The target was a chemoreceptor zinc-binding domain-containing protein from an unclassified Marivivens. Its site combined a charged loop and neighbouring charged helical surfaces with a largely nonpolar patch.

Target sequence: MTIRTEAKIDGAQIDAALAAHAEWKNRLSKAATDKNRDLPVGTICRDDRCAFGEWFYSRPKVEQLQPCPHQVRRLHAAFHMMAGNIALDIAVGDFQVALDKIHSASFRRMSDDLATALSAWKSMNDTSQVKRLVTSR

Starting minibinder, 77 residues: MTKYQKYRDLIDDILMKQSGKVTKDNAPKFQKKALKYFKKLLKKFLDDDDDFDEDEIPQFIFFFFFLLRMILRKALQ

All structures and effects on binding described here were a model's predictions, not measurements. Each step made two substitutions in the reference, the best binder so far.

Step 1 made E56M+K74S. Binder Glu56 had formed a salt bridge with target Lys61, while Lys74 grazed target Leu88. Per the model, binding fell sharply. Met56 lay against target Tyr57 and Arg73, and Ser74 found no lasting partner. Nonpolar packing was probably a poor replacement for the charge pair.

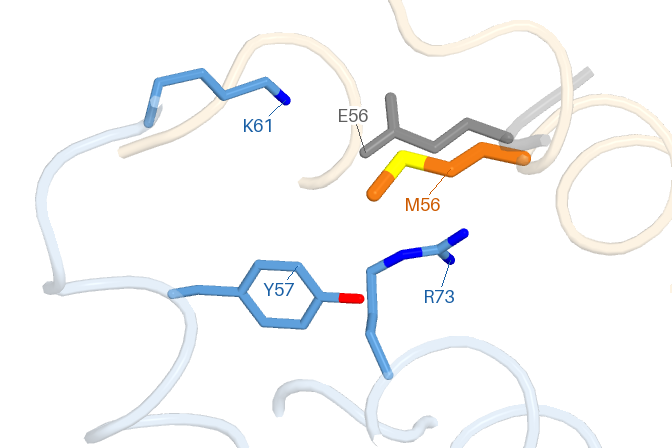
E56M beside target Tyr57, Lys61 and Arg73, with the old side chain gray, the new one orange and target residues blue. Each close-up shows one of several predicted models, with close polar atoms joined by dashes; the text counts only contacts that most of the models share.

Step 2, E56D+Q59N, shortened both Glu56 and binder Gln59, which had hydrogen-bonded to target Arg73. This sequence was predicted to bind more loosely. Asp56 paired with target Arg73 instead of Lys61, and Asn59 made no stable contact, suggesting that reach mattered even when chemistry was conserved.

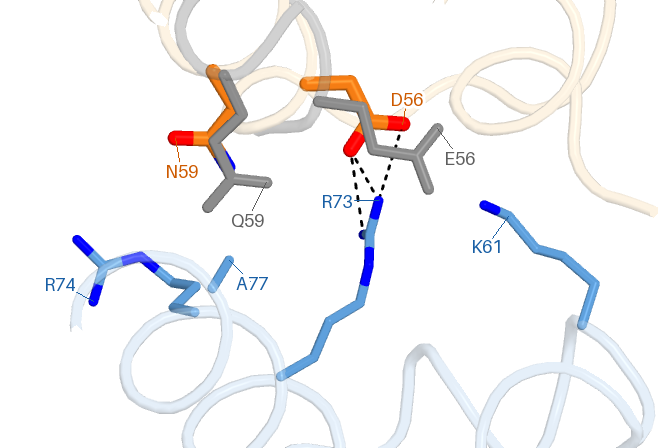
E56D+Q59N with target Lys61, Arg73, Arg74 and Ala77.

Step 3 introduced F63V+R69K. Binder Phe63 had covered target Cys45 and Arg46, and Arg69 had hydrogen-bonded to target Asn85. In this variant the modelled hold was far weaker. Lys69 kept the hydrogen bond, whereas Val63 lost touch with the target, making the missing ring the likelier cause.

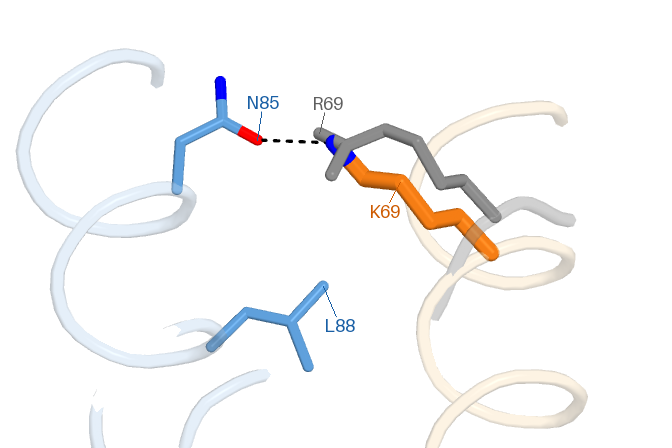
R69K with target Asn85 and Leu88.

Step 4 tried F52Y+Q77S. Binder Phe52 had brushed target Lys61 and Leu65, and Gln77 had rested on target Val92. If tested, the variant was expected to trail the reference. Tyr52 stayed peripheral, Ser77 left Val92, and binder Gln5 lost contacts with target Asp48 and Tyr57. Several small losses may have added up.

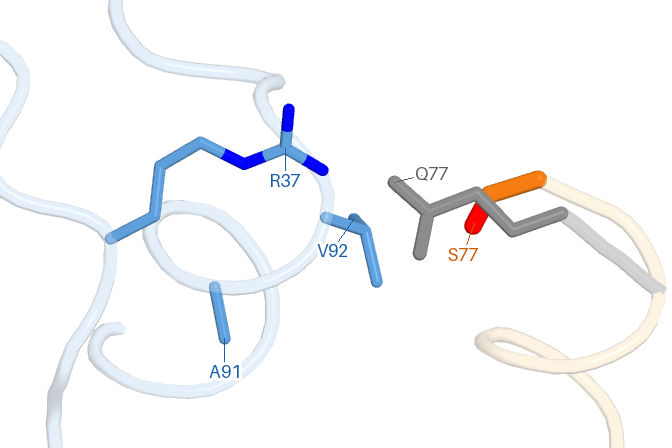
Q77S with target Arg37, Ala91 and Val92.

Step 5 made T2S+R8K. Binder Thr2 had touched target Tyr57, while Arg8 bridged to target Asp47 and Asp48 but sat near the like-charged Arg46. The computed effect on binding was favorable, and this design became the reference. Ser2 kept the Tyr57 contact, Lys8 paired with Asp47 and lay against Arg46, and binder Tyr4 gained a hydrogen bond to Asp47. Reduced repulsion and a closer fit to the loop were plausible reasons, though neither substitution was isolated.

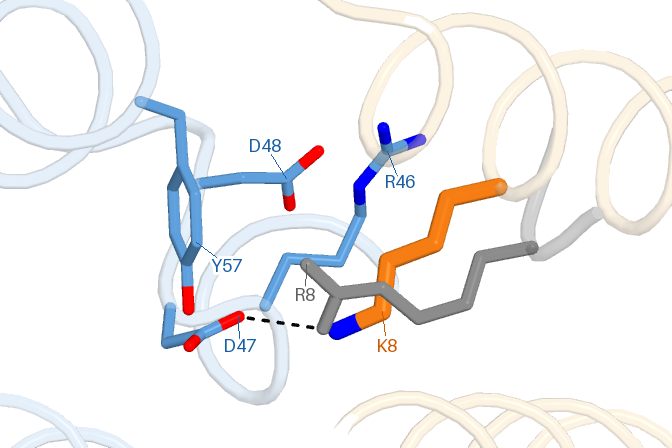
R8K with target Arg46, Asp47, Asp48 and Tyr57.

Step 6 introduced Q5Y+F66A. Binder Gln5 had hydrogen-bonded to target Glu54 and the Asp48 backbone, and Phe66 had nestled among target Val41, Cys45, Gly84, Asn85 and Leu88. Afterwards, predicted binding was much looser. Tyr5 met target Asp48 and Tyr57 without those hydrogen bonds, and Ala66 scarcely reached Leu88, probably leaving the nonpolar patch unfilled.

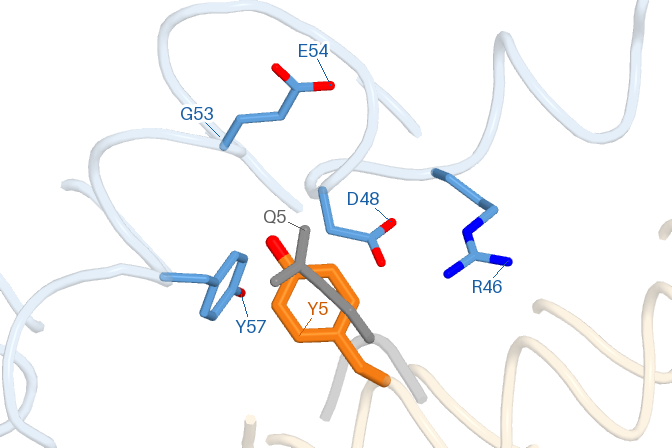
Q5Y with target Asp48, Glu54 and Tyr57.

Step 7, E56D+F62N, altered the binder's partner for target Lys61 along with Phe62, which had leaned on target Met81. By the model's estimate, binding dropped steeply. The binder could not be placed reliably, so no contacts were available to explain the result.

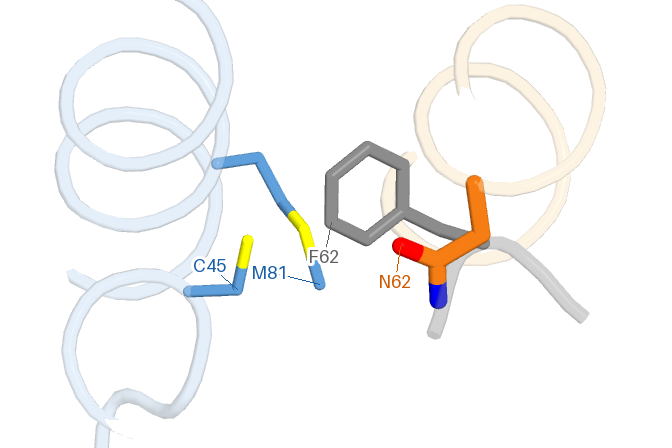
F62N with target Cys45 and Met81.

Step 8, Q5Y+L46M, again replaced the hydrogen-bonding Gln5, now with binder Leu46, which lay off the interface. The resulting sequence bound less tightly in the model. Tyr5 touched only target Asp48, and Met46 remained uninvolved, so the lost hydrogen bonds may have been responsible. The milder decline also suggested that F66A had added to the damage in step 6.

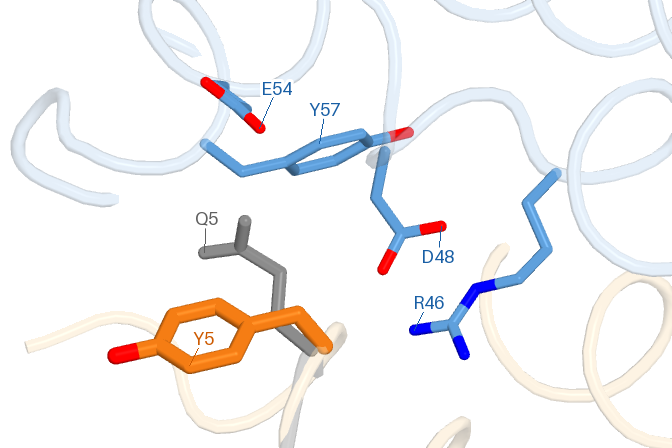
Q5Y with target Arg46, Asp48, Glu54 and Tyr57.

Step 9 made E56D+R73Y. Apart from the Glu56 bridge, this involved binder Arg73, which had lain across target Leu88 and Val92 and paired with Asp89 and Asp94. The variant's predicted grip was much weaker. Tyr73 retained only Val92, Asp56 turned to the target's Arg73, and the binder shifted position. A neutral ring presumably could not satisfy the two aspartates, although E56D may have shared the blame.

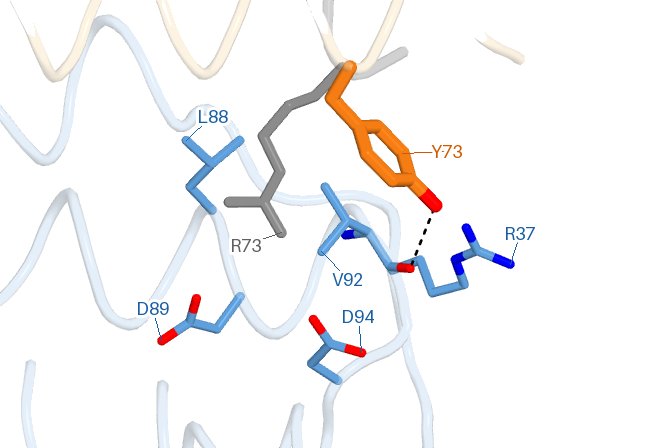
R73Y with target Leu88, Asp89, Val92 and Asp94.

Step 10 tried D12V+K74W, at binder positions that had only skimmed target Arg46 and Ala91, respectively. In a test, this design would be expected to finish level with the reference. Both new side chains stayed equally marginal, which probably explained the tolerance. Binder Gln77 lost its hold on target Val92 at no evident cost.

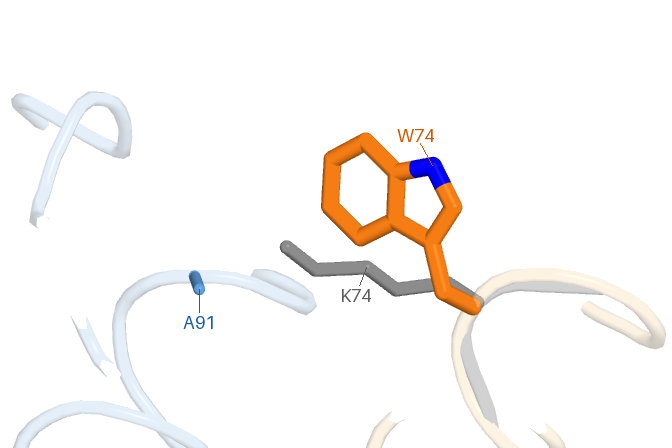
K74W with target Ala91.

Step 11 introduced K8M+L67F. Binder Lys8 had paired with target Asp47, and Leu67 had just reached target Gly42. The modelled effect was unfavorable. Phe67 settled onto target Gly42 and Cys45, but Met8 kept only the contact with target Arg46. The added packing apparently did not repay the lost salt bridge and nearby contacts.

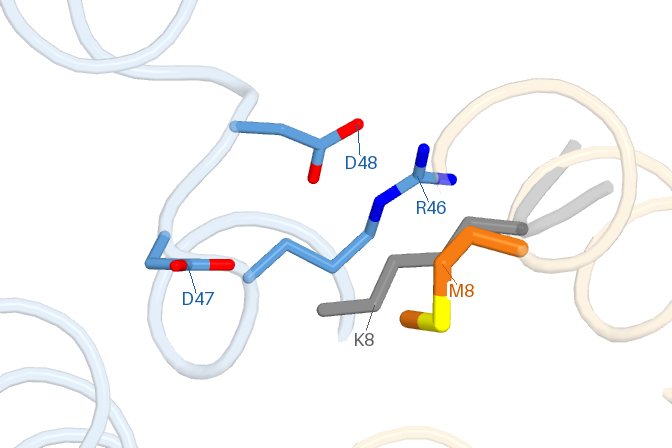
K8M with target Arg46, Asp47 and Asp48.

Step 12, Y7M+D48E, changed the binder's Tyr7 and its own Asp48, neither of which had a regular target partner. Predicted binding moved far downward. The new residues also stayed off the interface, yet binder Ser2 lost target Tyr57 and Tyr4 lost target Asp47. Direct contacts did not explain this, but an effect on the binder's fold was possible.

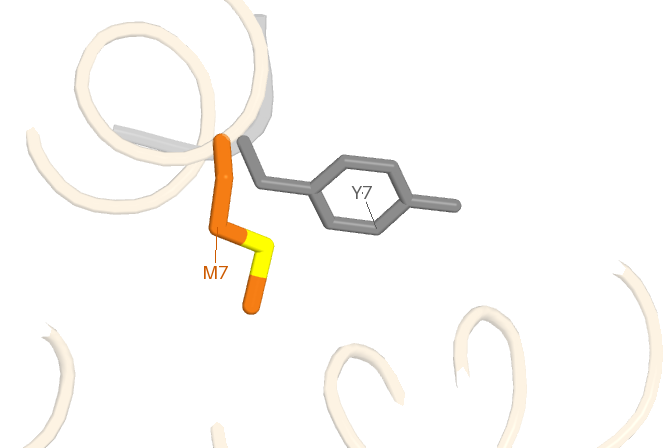
Y7M, with the old binder laid onto the new pose and no target residue close enough to draw.

Step 13 made Y4R+D53Y. Binder Tyr4 had engaged target Asp47, Asp48 and Tyr57, while Asp53 hydrogen-bonded to target His70 and bridged to target Arg73. This sequence was computed to bind far more loosely. Tyr53 gained packing and a hydrogen bond to target Gln64 but gave up the salt bridge, and Arg4 ended up near target Arg73. Removing an acid while bringing positive charge toward that arginine was probably costly.

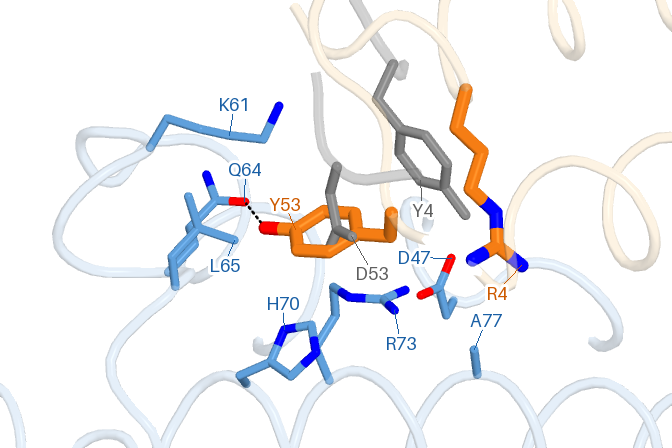
Y4R+D53Y with target Asp47, Lys61, Gln64, Leu65, His70 and Arg73.

Step 14 tried F62N+K74I. Binder Phe62 had rested on target Met81, and Lys74 had grazed target Ala91. Here the predicted hold was stronger, and the variant became the reference. Ile74 packed against target Leu88, and as Asn62 drew back from Met81, binder Phe66 picked up that contact and released Leu88. The nonpolar patch may have been covered better by this arrangement. The result also cast suspicion on E56D in step 7.

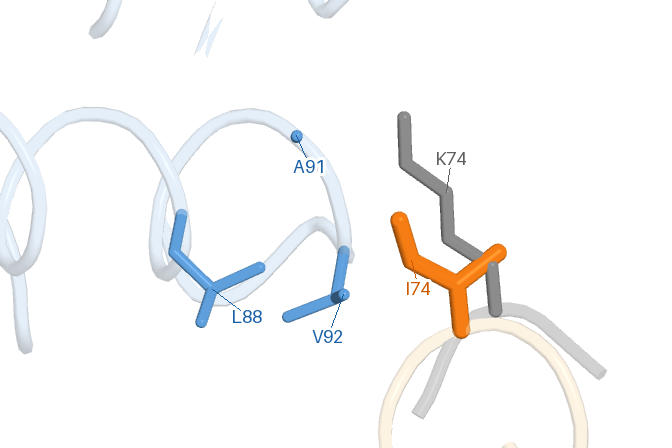
K74I with target Leu88, Ala91 and Val92.

Step 15, Q5M+R69F, replaced binder residues that had hydrogen-bonded to the target's Asp48 backbone and Asn85, respectively. If tested, it was expected to match the reference. Met5 lay along target Asp48, Glu54 and Tyr57, and Phe69 met target Leu88, so new packing perhaps balanced the lost bonds.

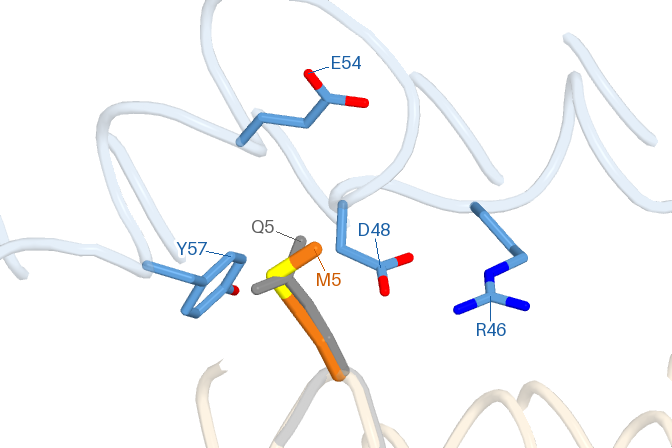
Q5M with target Arg46, Asp48, Glu54 and Tyr57.

Step 16 repeated F52Y+Q77S on the current reference, where binder Phe52 brushed target Lys61 and Gln77 had no stable partner. The computed effect was neutral. Tyr52 and Ser77 were similarly detached. Unlike in step 4, Gln77 had no contact to lose, which may have contributed to the difference.

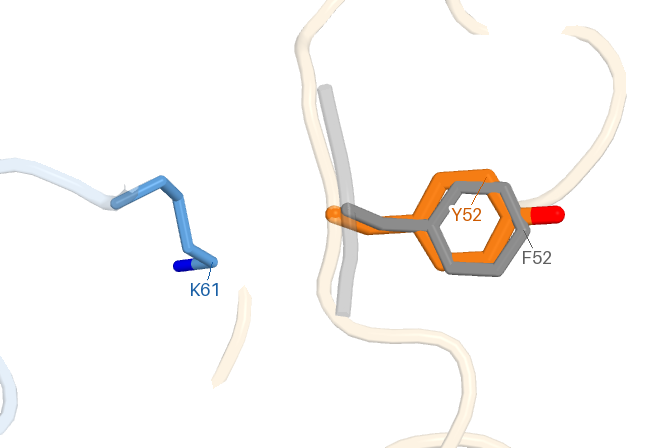
F52Y with target Lys61.

Step 17 introduced K8W+L67Y, where binder Lys8 had bridged to target Asp47 and Leu67 had skimmed target Gly42. After these substitutions, the binder was predicted to bind more loosely. Tyr67 hydrogen-bonded to the Gly42 backbone and touched target Cys45, while Trp8 leaned on target Arg46. As in step 11, the lost charge pair was a likely cause, but it could not be separated from the larger residue at position 67.

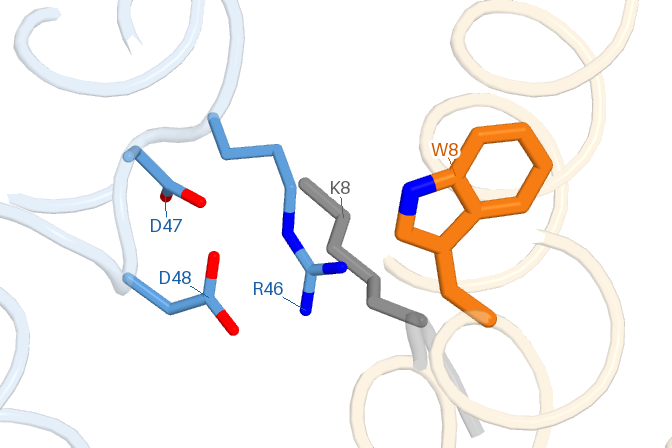
K8W with target Arg46, Asp47 and Asp48.

The best design came from step 14 and carried T2S+R8K+F62N+K74I. It was predicted to bind far better than the starting design, with a confidently modelled interface.

Final sequence: MSKYQKYKDLIDDILMKQSGKVTKDNAPKFQKKALKYFKKLLKKFLDDDDDFDEDEIPQFINFFFFLLRMILRIALQ

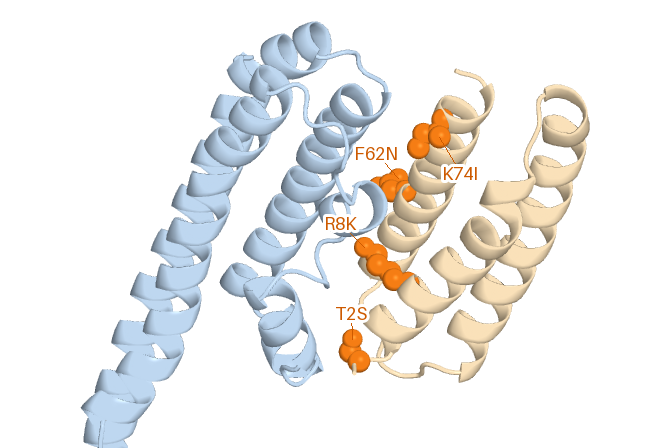
The final complex, with the target pale blue, the binder pale orange and side chains that differ from the start as orange spheres.

Overall, the predictions favored a hydrophobic centre flanked by matched charges. On the binder's third helix, aromatic Phe63 and Phe66 and aliphatic Met70 and Ile74 covered the target surface around Val41, Cys45, Met81 and Leu88. On one flank, binder Arg73 met target Asp89 and Asp94. On the other, binder Asp53, Asp55 and the longer Glu56 faced target Lys61, His70, Arg73 and Arg74. The target's Arg46 to Asp48 loop was best served by binder Tyr4, Gln5, Lys8 and Asp9.

The predictions disfavored variants that shrank binder Phe63 or Phe66, shortened Glu56, removed the charge at binder positions 8, 53, 56 or 73, or placed arginine at 4 or tyrosine at 5. They tolerated some change at positions 12, 62, 69 and 74, although lying outside the interface did not make a position safe. Because substitutions came in pairs, each of these single-position preferences remained an inference.